Engineer: The target is an OmpR/PhoB-type domain-containing protein: MQRTAQVDGRQLDLTYLEFELLAHLVAHPGRVHSRDHLVSTVWGYGHVGDGRTVDVHIARLRRKLGAGHRDTIRTVRRVGYKYVPAAAH

The starting binder is a nanobody, numbered sequentially along its chain: QVQLVESGGGLVQPGGSLRLSCAASGFTFSDYSFSWVRQAPGEGFEWVSSINTGGTTDDGDSAKGRFTTSRDDAKNTLYLQMSNLQPEDTGVYYCATLLRSGGLFLFGSWGQGTQVTVSS

Structure prediction before any mutation:
Amino acid sequence: MQRTAQVDGRQLDLTYLEFELLAHLVAHPGRVHSRDHLVSTVWGYGHVGDGRTVDVHIARLRRKLGAGHRDTIRTVRRVGYKYVPAAAH
Amino acid sequence: QVQLVESGGGLVQPGGSLRLSCAASGFTFSDYSFSWVRQAPGEGFEWVSSINTGGTTDDGDSAKGRFTTSRDDAKNTLYLQMSNLQPEDTGVYYCATLLRSGGLFLFGSWGQGTQVTVSS
Repeated sequence: MQRTAQVDGRQLDLTYLEFELLAHLVAHPGRVHSRDHLVSTVWGYGHVGDGRTVDVHIARLRRKLGAGHRDTIRTVRRVGYKYVPAAAH
Repeated sequence: QVQLVESGGGLVQPGGSLRLSCAASGFTFSDYSFSWVRQAPGEGFEWVSSINTGGTTDDGDSAKGRFTTSRDDAKNTLYLQMSNLQPEDTGVYYCATLLRSGGLFLFGSWGQGTQVTVSS
């Protein structure tokens, strides 16, 4: 059975790594993750990659989440990224 | 390895009841929220209900007033008690791990499903 994601009833078309990155961020709301930490956690220790790979995936996630939700993934300048849940209203 | 296995489906008459179970293994059950999701023939997936780690439930429109979701963390089992079943409730019922933030739903691991058929 496949991973699936929806936002406000709309199906999101996420790749495996986009899903895993988003899930990791959402699972730790408010926590700032360095790019290196995200690479090791989401891509794994044997994966060849760097912080640019994370930046590309974040950009894709923001675009796919859309206007009401793209700001939930926050850039923390010179540190990395965090997830801040959207306001309930 | 993460596994979710649904059971308890079957054929019932309109107005009838069924209790579905979802047995989980390969992860710490109490750390996860779960969802029941169903699929009617030829249709997409419909969210039925969810239950968070604290046992608080949230029901989709089709489930309100008729279905009750519960969890037994000691038995690593999720339940769906369905009552007053109607033909439109026919479909395959899945349990899935859920990570939810407001209107964002991430369905991770899914079971294989159990068939529920409501017919006279």

How does it sit?

Analyst: All structures and binding effects here come from computation, not measurement. The binder's CDR3 loop runs along a target strand, with G103, F105 and F107 making backbone hydrogen bonds to target D8, Q6 and T4. Binder L99, L104 and L106 rest against a hydrophobic helix face, and S101 meets target Y83. Framework residues Y94 and W110 cover the target's N-terminal end.

Engineer: Binder S101 touches target Y83 and hydrogen-bonds to it. Is S101W something I'd regret ordering, binding-wise?

Analyst: Probably; predicted binding gets much worse. No reliable pose emerges, perhaps because tryptophan is too bulky and lacks serine's hydroxyl.

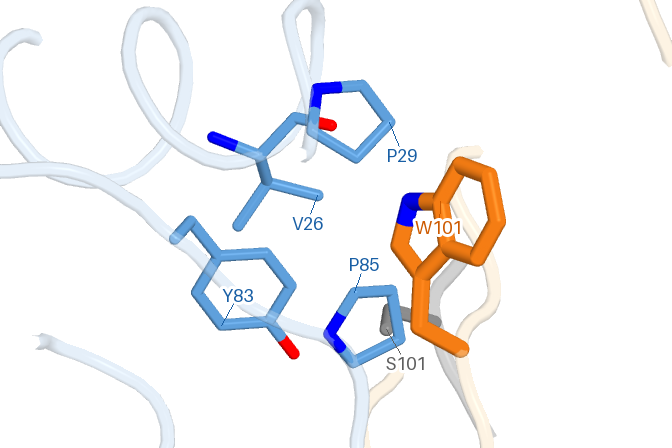
S101W is shown with the old side chain gray, the new one orange, and target V26, P29, Y83 and P85 blue. Dashes in these pictures mark polar contacts in a single prediction; a bond that most other predictions lack is treated as absent in the text.

Engineer: What's your best estimate of whether S101Y, at that same contact, strengthens, weakens or preserves binding?

Analyst: Weakens greatly, by this estimate, again without a dependable pose. Tyrosine has a hydroxyl, so serine's small size probably matters.

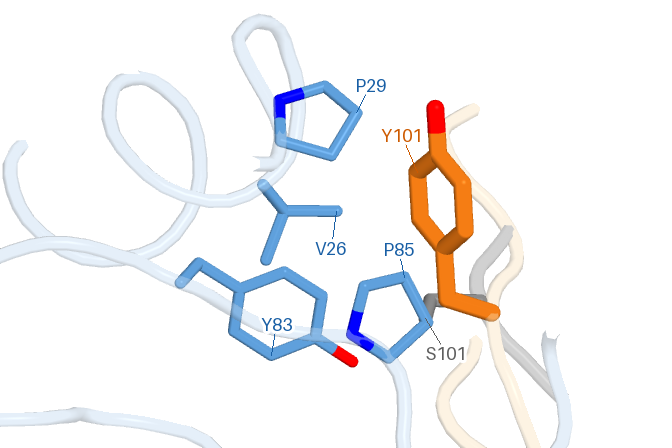
S101Y is shown with target V26, P29, Y83 and P85.

Engineer: Binder L99 touches target A23 and A27, and L104 touches target L22. Can L99F+L104Y be regarded as beneficial?

Analyst: No, it is predicted to be highly detrimental, and the binder's placement becomes uncertain. The rings may crowd the helix, but I can't single out either mutation.

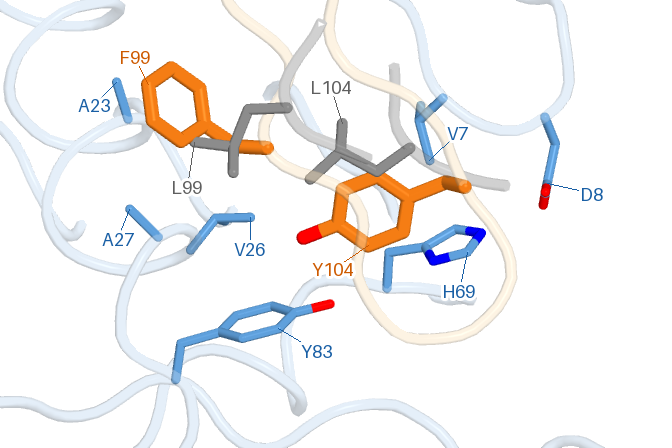
L99F+L104Y is shown with target V7, D8, A23, V26 and A27.

Engineer: Does L104H alone, replacing that leucine against target L22, weaken the interaction?

Analyst: Yes, it sharply weakens the modelled interaction, leaving no trustworthy pose. A polar ring probably suits this greasy surface poorly.

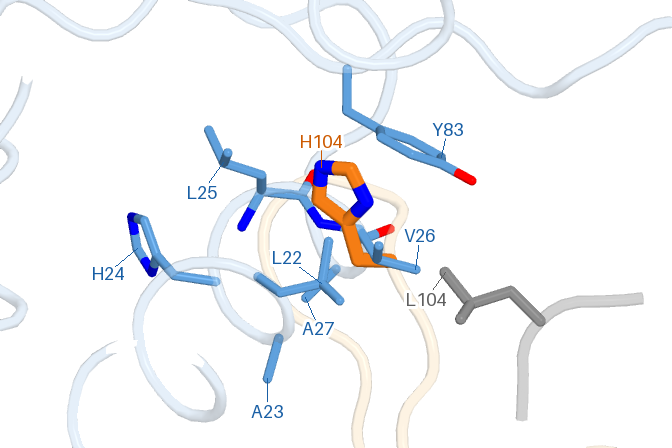
L104H is laid onto the parent's pose, with target L22, V26 and Y83.

Engineer: Binder L106 nestles among target A5, F19, L22, A23 and V26. Would I regret ordering L106F?

Analyst: Probably; computed binding gets far worse, with no clear docking position. Phenylalanine is hydrophobic too, but may not fit the pocket.

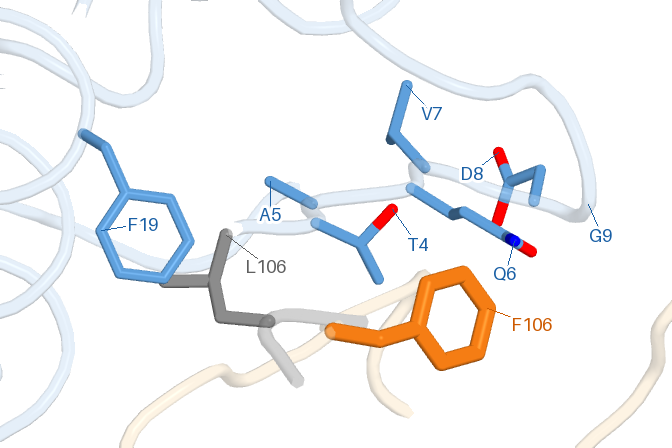
L106F is shown with target A5, Q6, V7 and F19.

Engineer: Does L106I, in the same pocket, strengthen, weaken or preserve binding?

Analyst: Weakens, by this estimate. Isoleucine keeps the helix contacts but loses target A5. It matches leucine in size, so branching nearer the backbone likely spoils the fit.

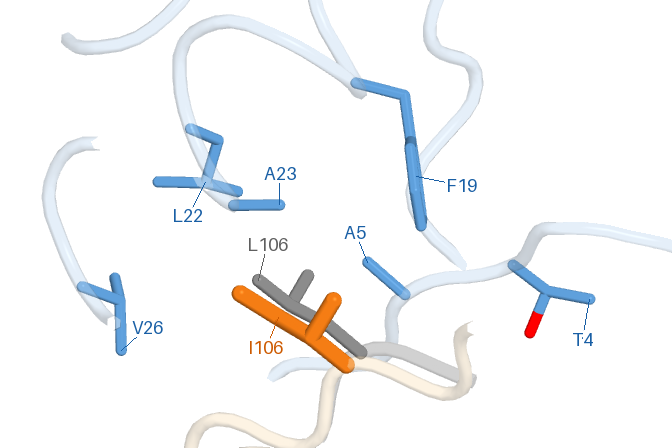
L106I is shown with target A5, F19, L22, A23 and V26.

Engineer: Binder F107 lies against target T4 and Q6, while G108 just grazes target Q2, R3 and F19. Is F107Y+G108I beneficial for engagement?

Analyst: No, the prediction is that it's detrimental. Y107 keeps its backbone bond and packing with target T4 but loses Q6, and I108 reaches target F19. The added bulk may shift the loop, though either mutation could be responsible.

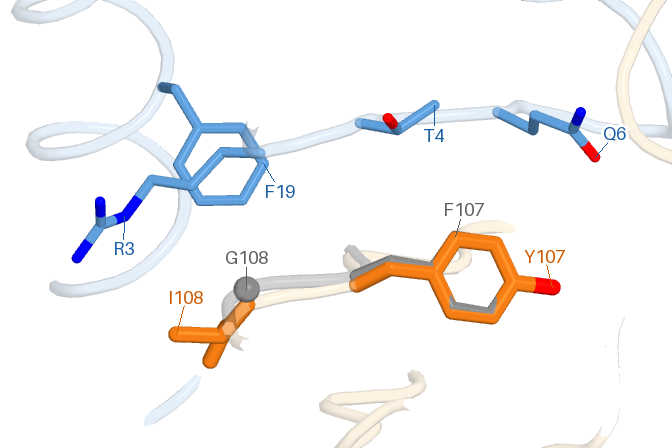
F107Y+G108I is shown with target R3, T4, Q6 and F19.

Engineer: Binder G103 holds target D8 only backbone to backbone. Does G103S weaken the interaction?

Analyst: No, the predicted interaction tightens, and G103S enters the parent sequence. Serine keeps the backbone bond, packs against target D8 and adds a side-chain hydrogen bond to it. That hydroxyl, a natural partner for aspartate, likely explains the gain.

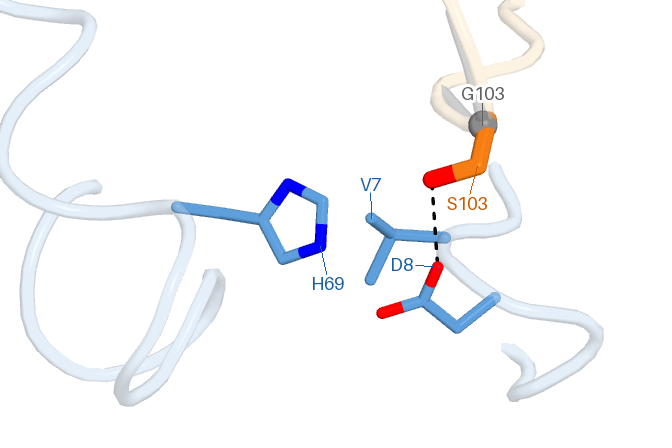
G103S is shown with target V7, D8 and H69.

Engineer: Binder L104 now touches target V7 and L22. Binder F107 pairs with the backbone of target R3 and T4 and leans on Q6. Would I regret L104I+F107L?

Analyst: Probably; expected binding gets much worse. I104 keeps target V7 but trades L22 for L65 and Y83, while L107 holds only T4. Binder F45 and G108 lose hydrogen bonds to target Q6 and R3, and W110 gains one to target Q2 but leaves T4. The strand pairing seems to loosen, through either mutation or both.

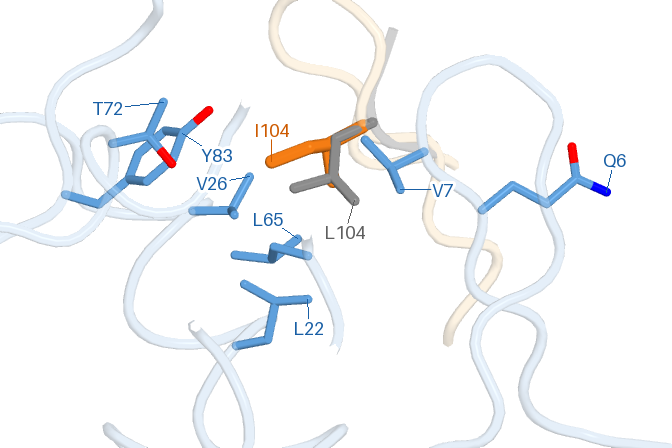
L104I is shown with target V7, L22, L65 and Y83.

Engineer: Binder S103 grips target D8, and F105 pairs with the backbone of target Q6. What's your estimate for S103G+F105L: stronger, weaker or preserved?

Analyst: Much weaker, by this estimate. Both backbone bonds survive, but serine's extra contacts vanish, binder F45 and F107 lose target Q6, and L104 loses target V7. Undoing G103S plausibly costs something; the share due to F105L is unclear.

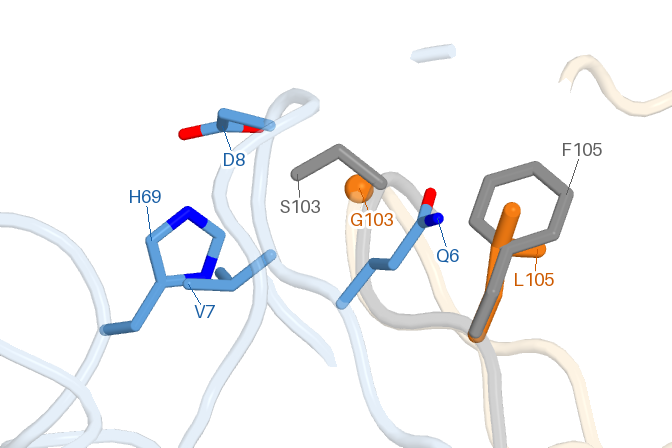
S103G+F105L is shown with target Q6, V7, D8 and H69.

Engineer: Binder L99 currently touches target A23, V26 and A27, and S109 has no lasting contact. Can L99M+S109D be regarded as beneficial?

Analyst: Yes, it is predicted to be beneficial, and both join the parent sequence. M99 touches the same residues, and D109 has no stable partner at this step. Methionine's flexibility or the added charge might help, but the contacts don't settle it.

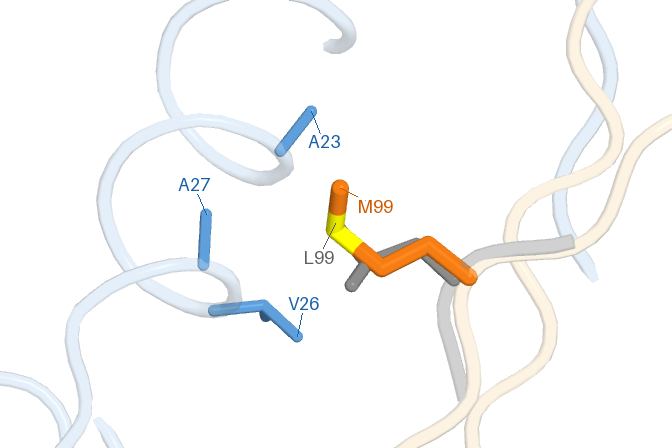
L99M is shown with target A23, V26 and A27.

Engineer: Binder L98 makes no consistent contact with the target. Does L98F weaken the interaction?

Analyst: No, the modelled interaction tightens, so L98F is carried forward. F98 also stays off the target, while binder M99 loses target A23 and L104 loses target V7. The contacts don't explain the gain; the ring may brace the loop.

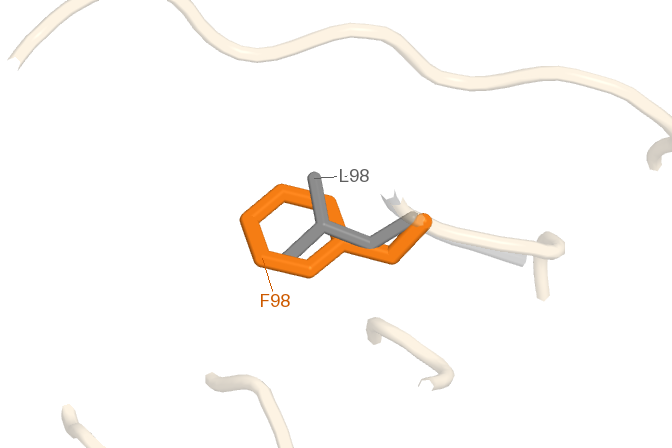
L98F is shown with no target residue near enough to draw.

Engineer: Binder F34 in CDR1 and N52 in CDR2 also lack regular target contacts. Would I regret F34L+N52D?

Analyst: Not really; predicted binding is about unchanged. Neither new residue engages the target, which is probably why. The parent sequence stays as it is.

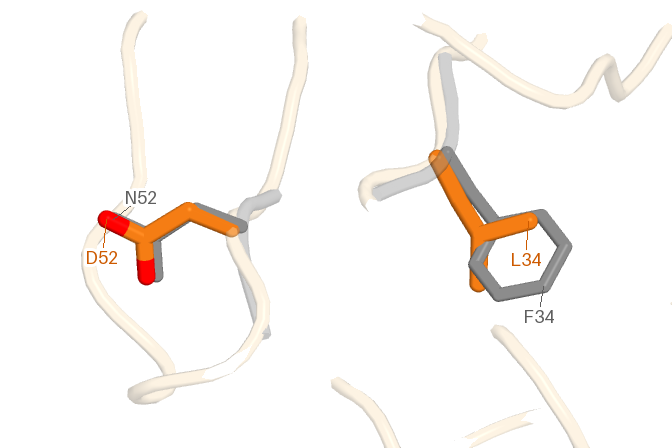
F34L+N52D is shown with no target residue near enough to draw.

Engineer: Binder L106 still sits among target A5, F19, L22, A23 and V26. Does L106V strengthen, weaken or preserve binding?

Analyst: Weakens severely, by this estimate. Valine reaches only target F19 and is probably too short for the pocket. Binder M99, S103 and L104 pick up target A23, H69 and V7 respectively, without making up the loss.

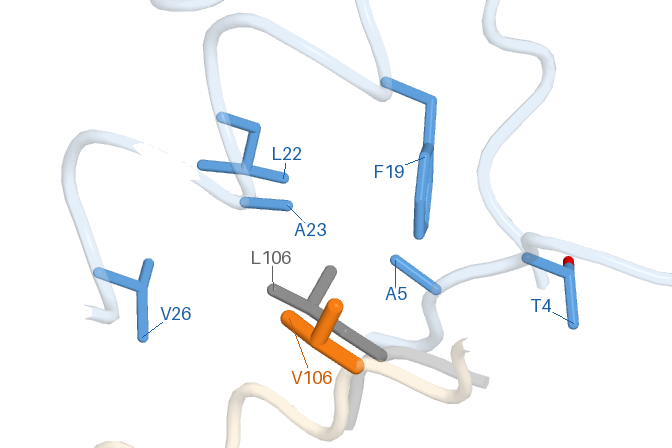
L106V is shown with target A5, F19, L22, A23 and V26.

Engineer: Binder L104 now rests on target L22 and L65. Is L104P beneficial for engagement?

Analyst: No, it is computed to be very detrimental, with no convincing pose. Proline lacks leucine's reach and may distort the backbone beside the paired strand.

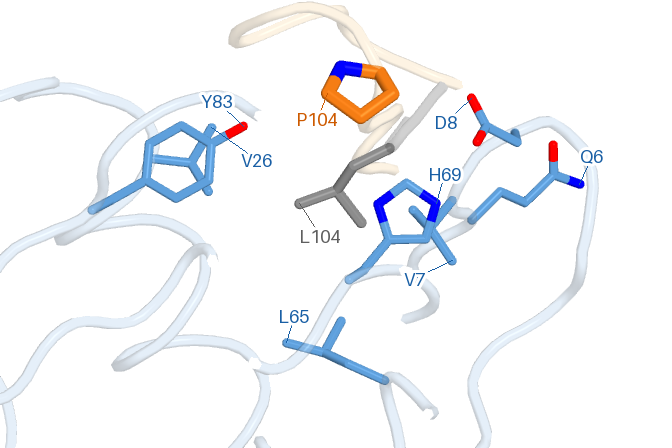
L104P is shown with target V7, D8, V26, L65 and Y83.

Engineer: Binder M99 touches target V26 and A27, and G108 brushes target Q2, R3 and F19. Does M99L+G108D weaken the interaction?

Analyst: Yes, it greatly weakens the predicted interaction. L99 touches target A23 and A27. D108 presses against target R3 and F19 and forms a salt bridge with R3, but lies near the target's negative E20. Binder F107 loses target Q6, while L104 regains target V7. Repulsion or crowding may outweigh the salt bridge, though M99L could contribute.

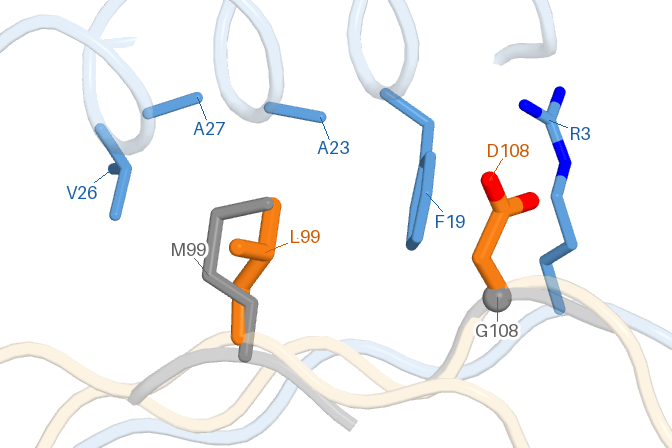
M99L+G108D is shown with target R3, F19, A23, V26 and A27.

Engineer: Binder L106 spans the pocket between target A5 and the helix. Is L106Y something I'd regret ordering?

Analyst: Probably; modelled binding gets far worse, and no reliable pose remains. The ring is likely too large, with a hydroxyl that is costly to bury.

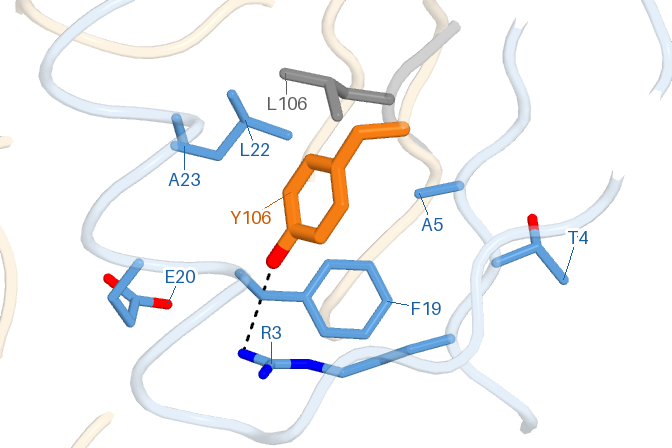
L106Y is shown with target A5, F19, E20, L22 and A23.

Engineer: Binder S103 bonds to target D8 through both backbone and side chain. Does S103T strengthen, weaken or preserve binding?

Analyst: Roughly preserves it, by this estimate. Threonine makes the same contacts, presumably because it also offers a hydroxyl, and binder L104 picks up target V7. The parent sequence keeps serine.

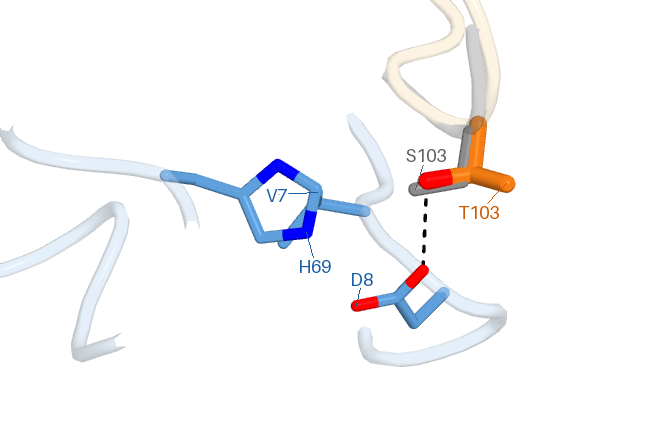
S103T is shown with target V7, D8 and H69.

Engineer: Which design comes out best overall?

Analyst: The one carrying L98F+L99M+G103S+S109D, which has a confidently modelled interface and far better predicted binding than the start: QVQLVESGGGLVQPGGSLRLSCAASGFTFSDYSFSWVRQAPGEGFEWVSSINTGGTTDDGDSAKGRFTTSRDDAKNTLYLQMSNLQPEDTGVYYCATFMRSGSLFLFGDWGQGTQVTVSS

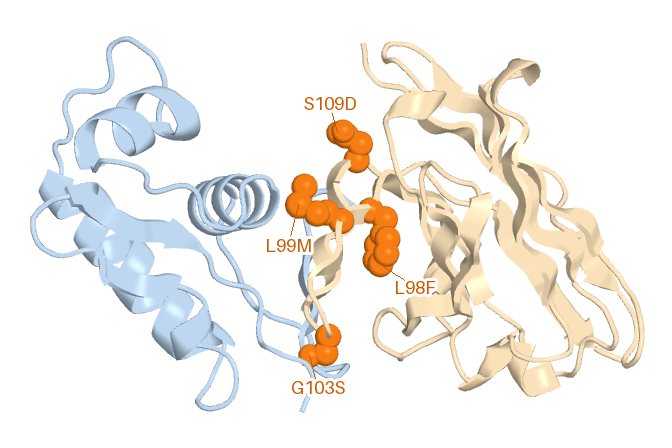
The final complex is shown with the target pale blue, the binder pale orange, and side chains that differ from the start as orange spheres.

Engineer: So what does this target want from a binder?

Analyst: The predictions favor a CDR3 that pairs with the target's strand while laying aliphatic side chains on its helix. Binder S103, F105 and F107 supply the backbone bonds, supported by framework F45 at target Q6 and W110 at target M1, Q2 and T4.

They favor leucine at binder 106, where larger, shorter and differently branched side chains all fare worse, and leucine at 104 against target L22 and L65. Small hydroxyl residues suit the polar contacts: serine at 101 for target Y83, and serine or threonine at 103 for target D8. Binder F98 appears to help indirectly. M99 and D109 are supported only as a pair, with M99 on target V26 and A27, and D109 forming a salt bridge to target R3 in the final model.

The predictions argue against aromatic rings at binder 101 and 106, and histidine or proline at 104. Keeping binder F105, F107 and G108 also looks prudent, though that evidence comes only from combined mutations.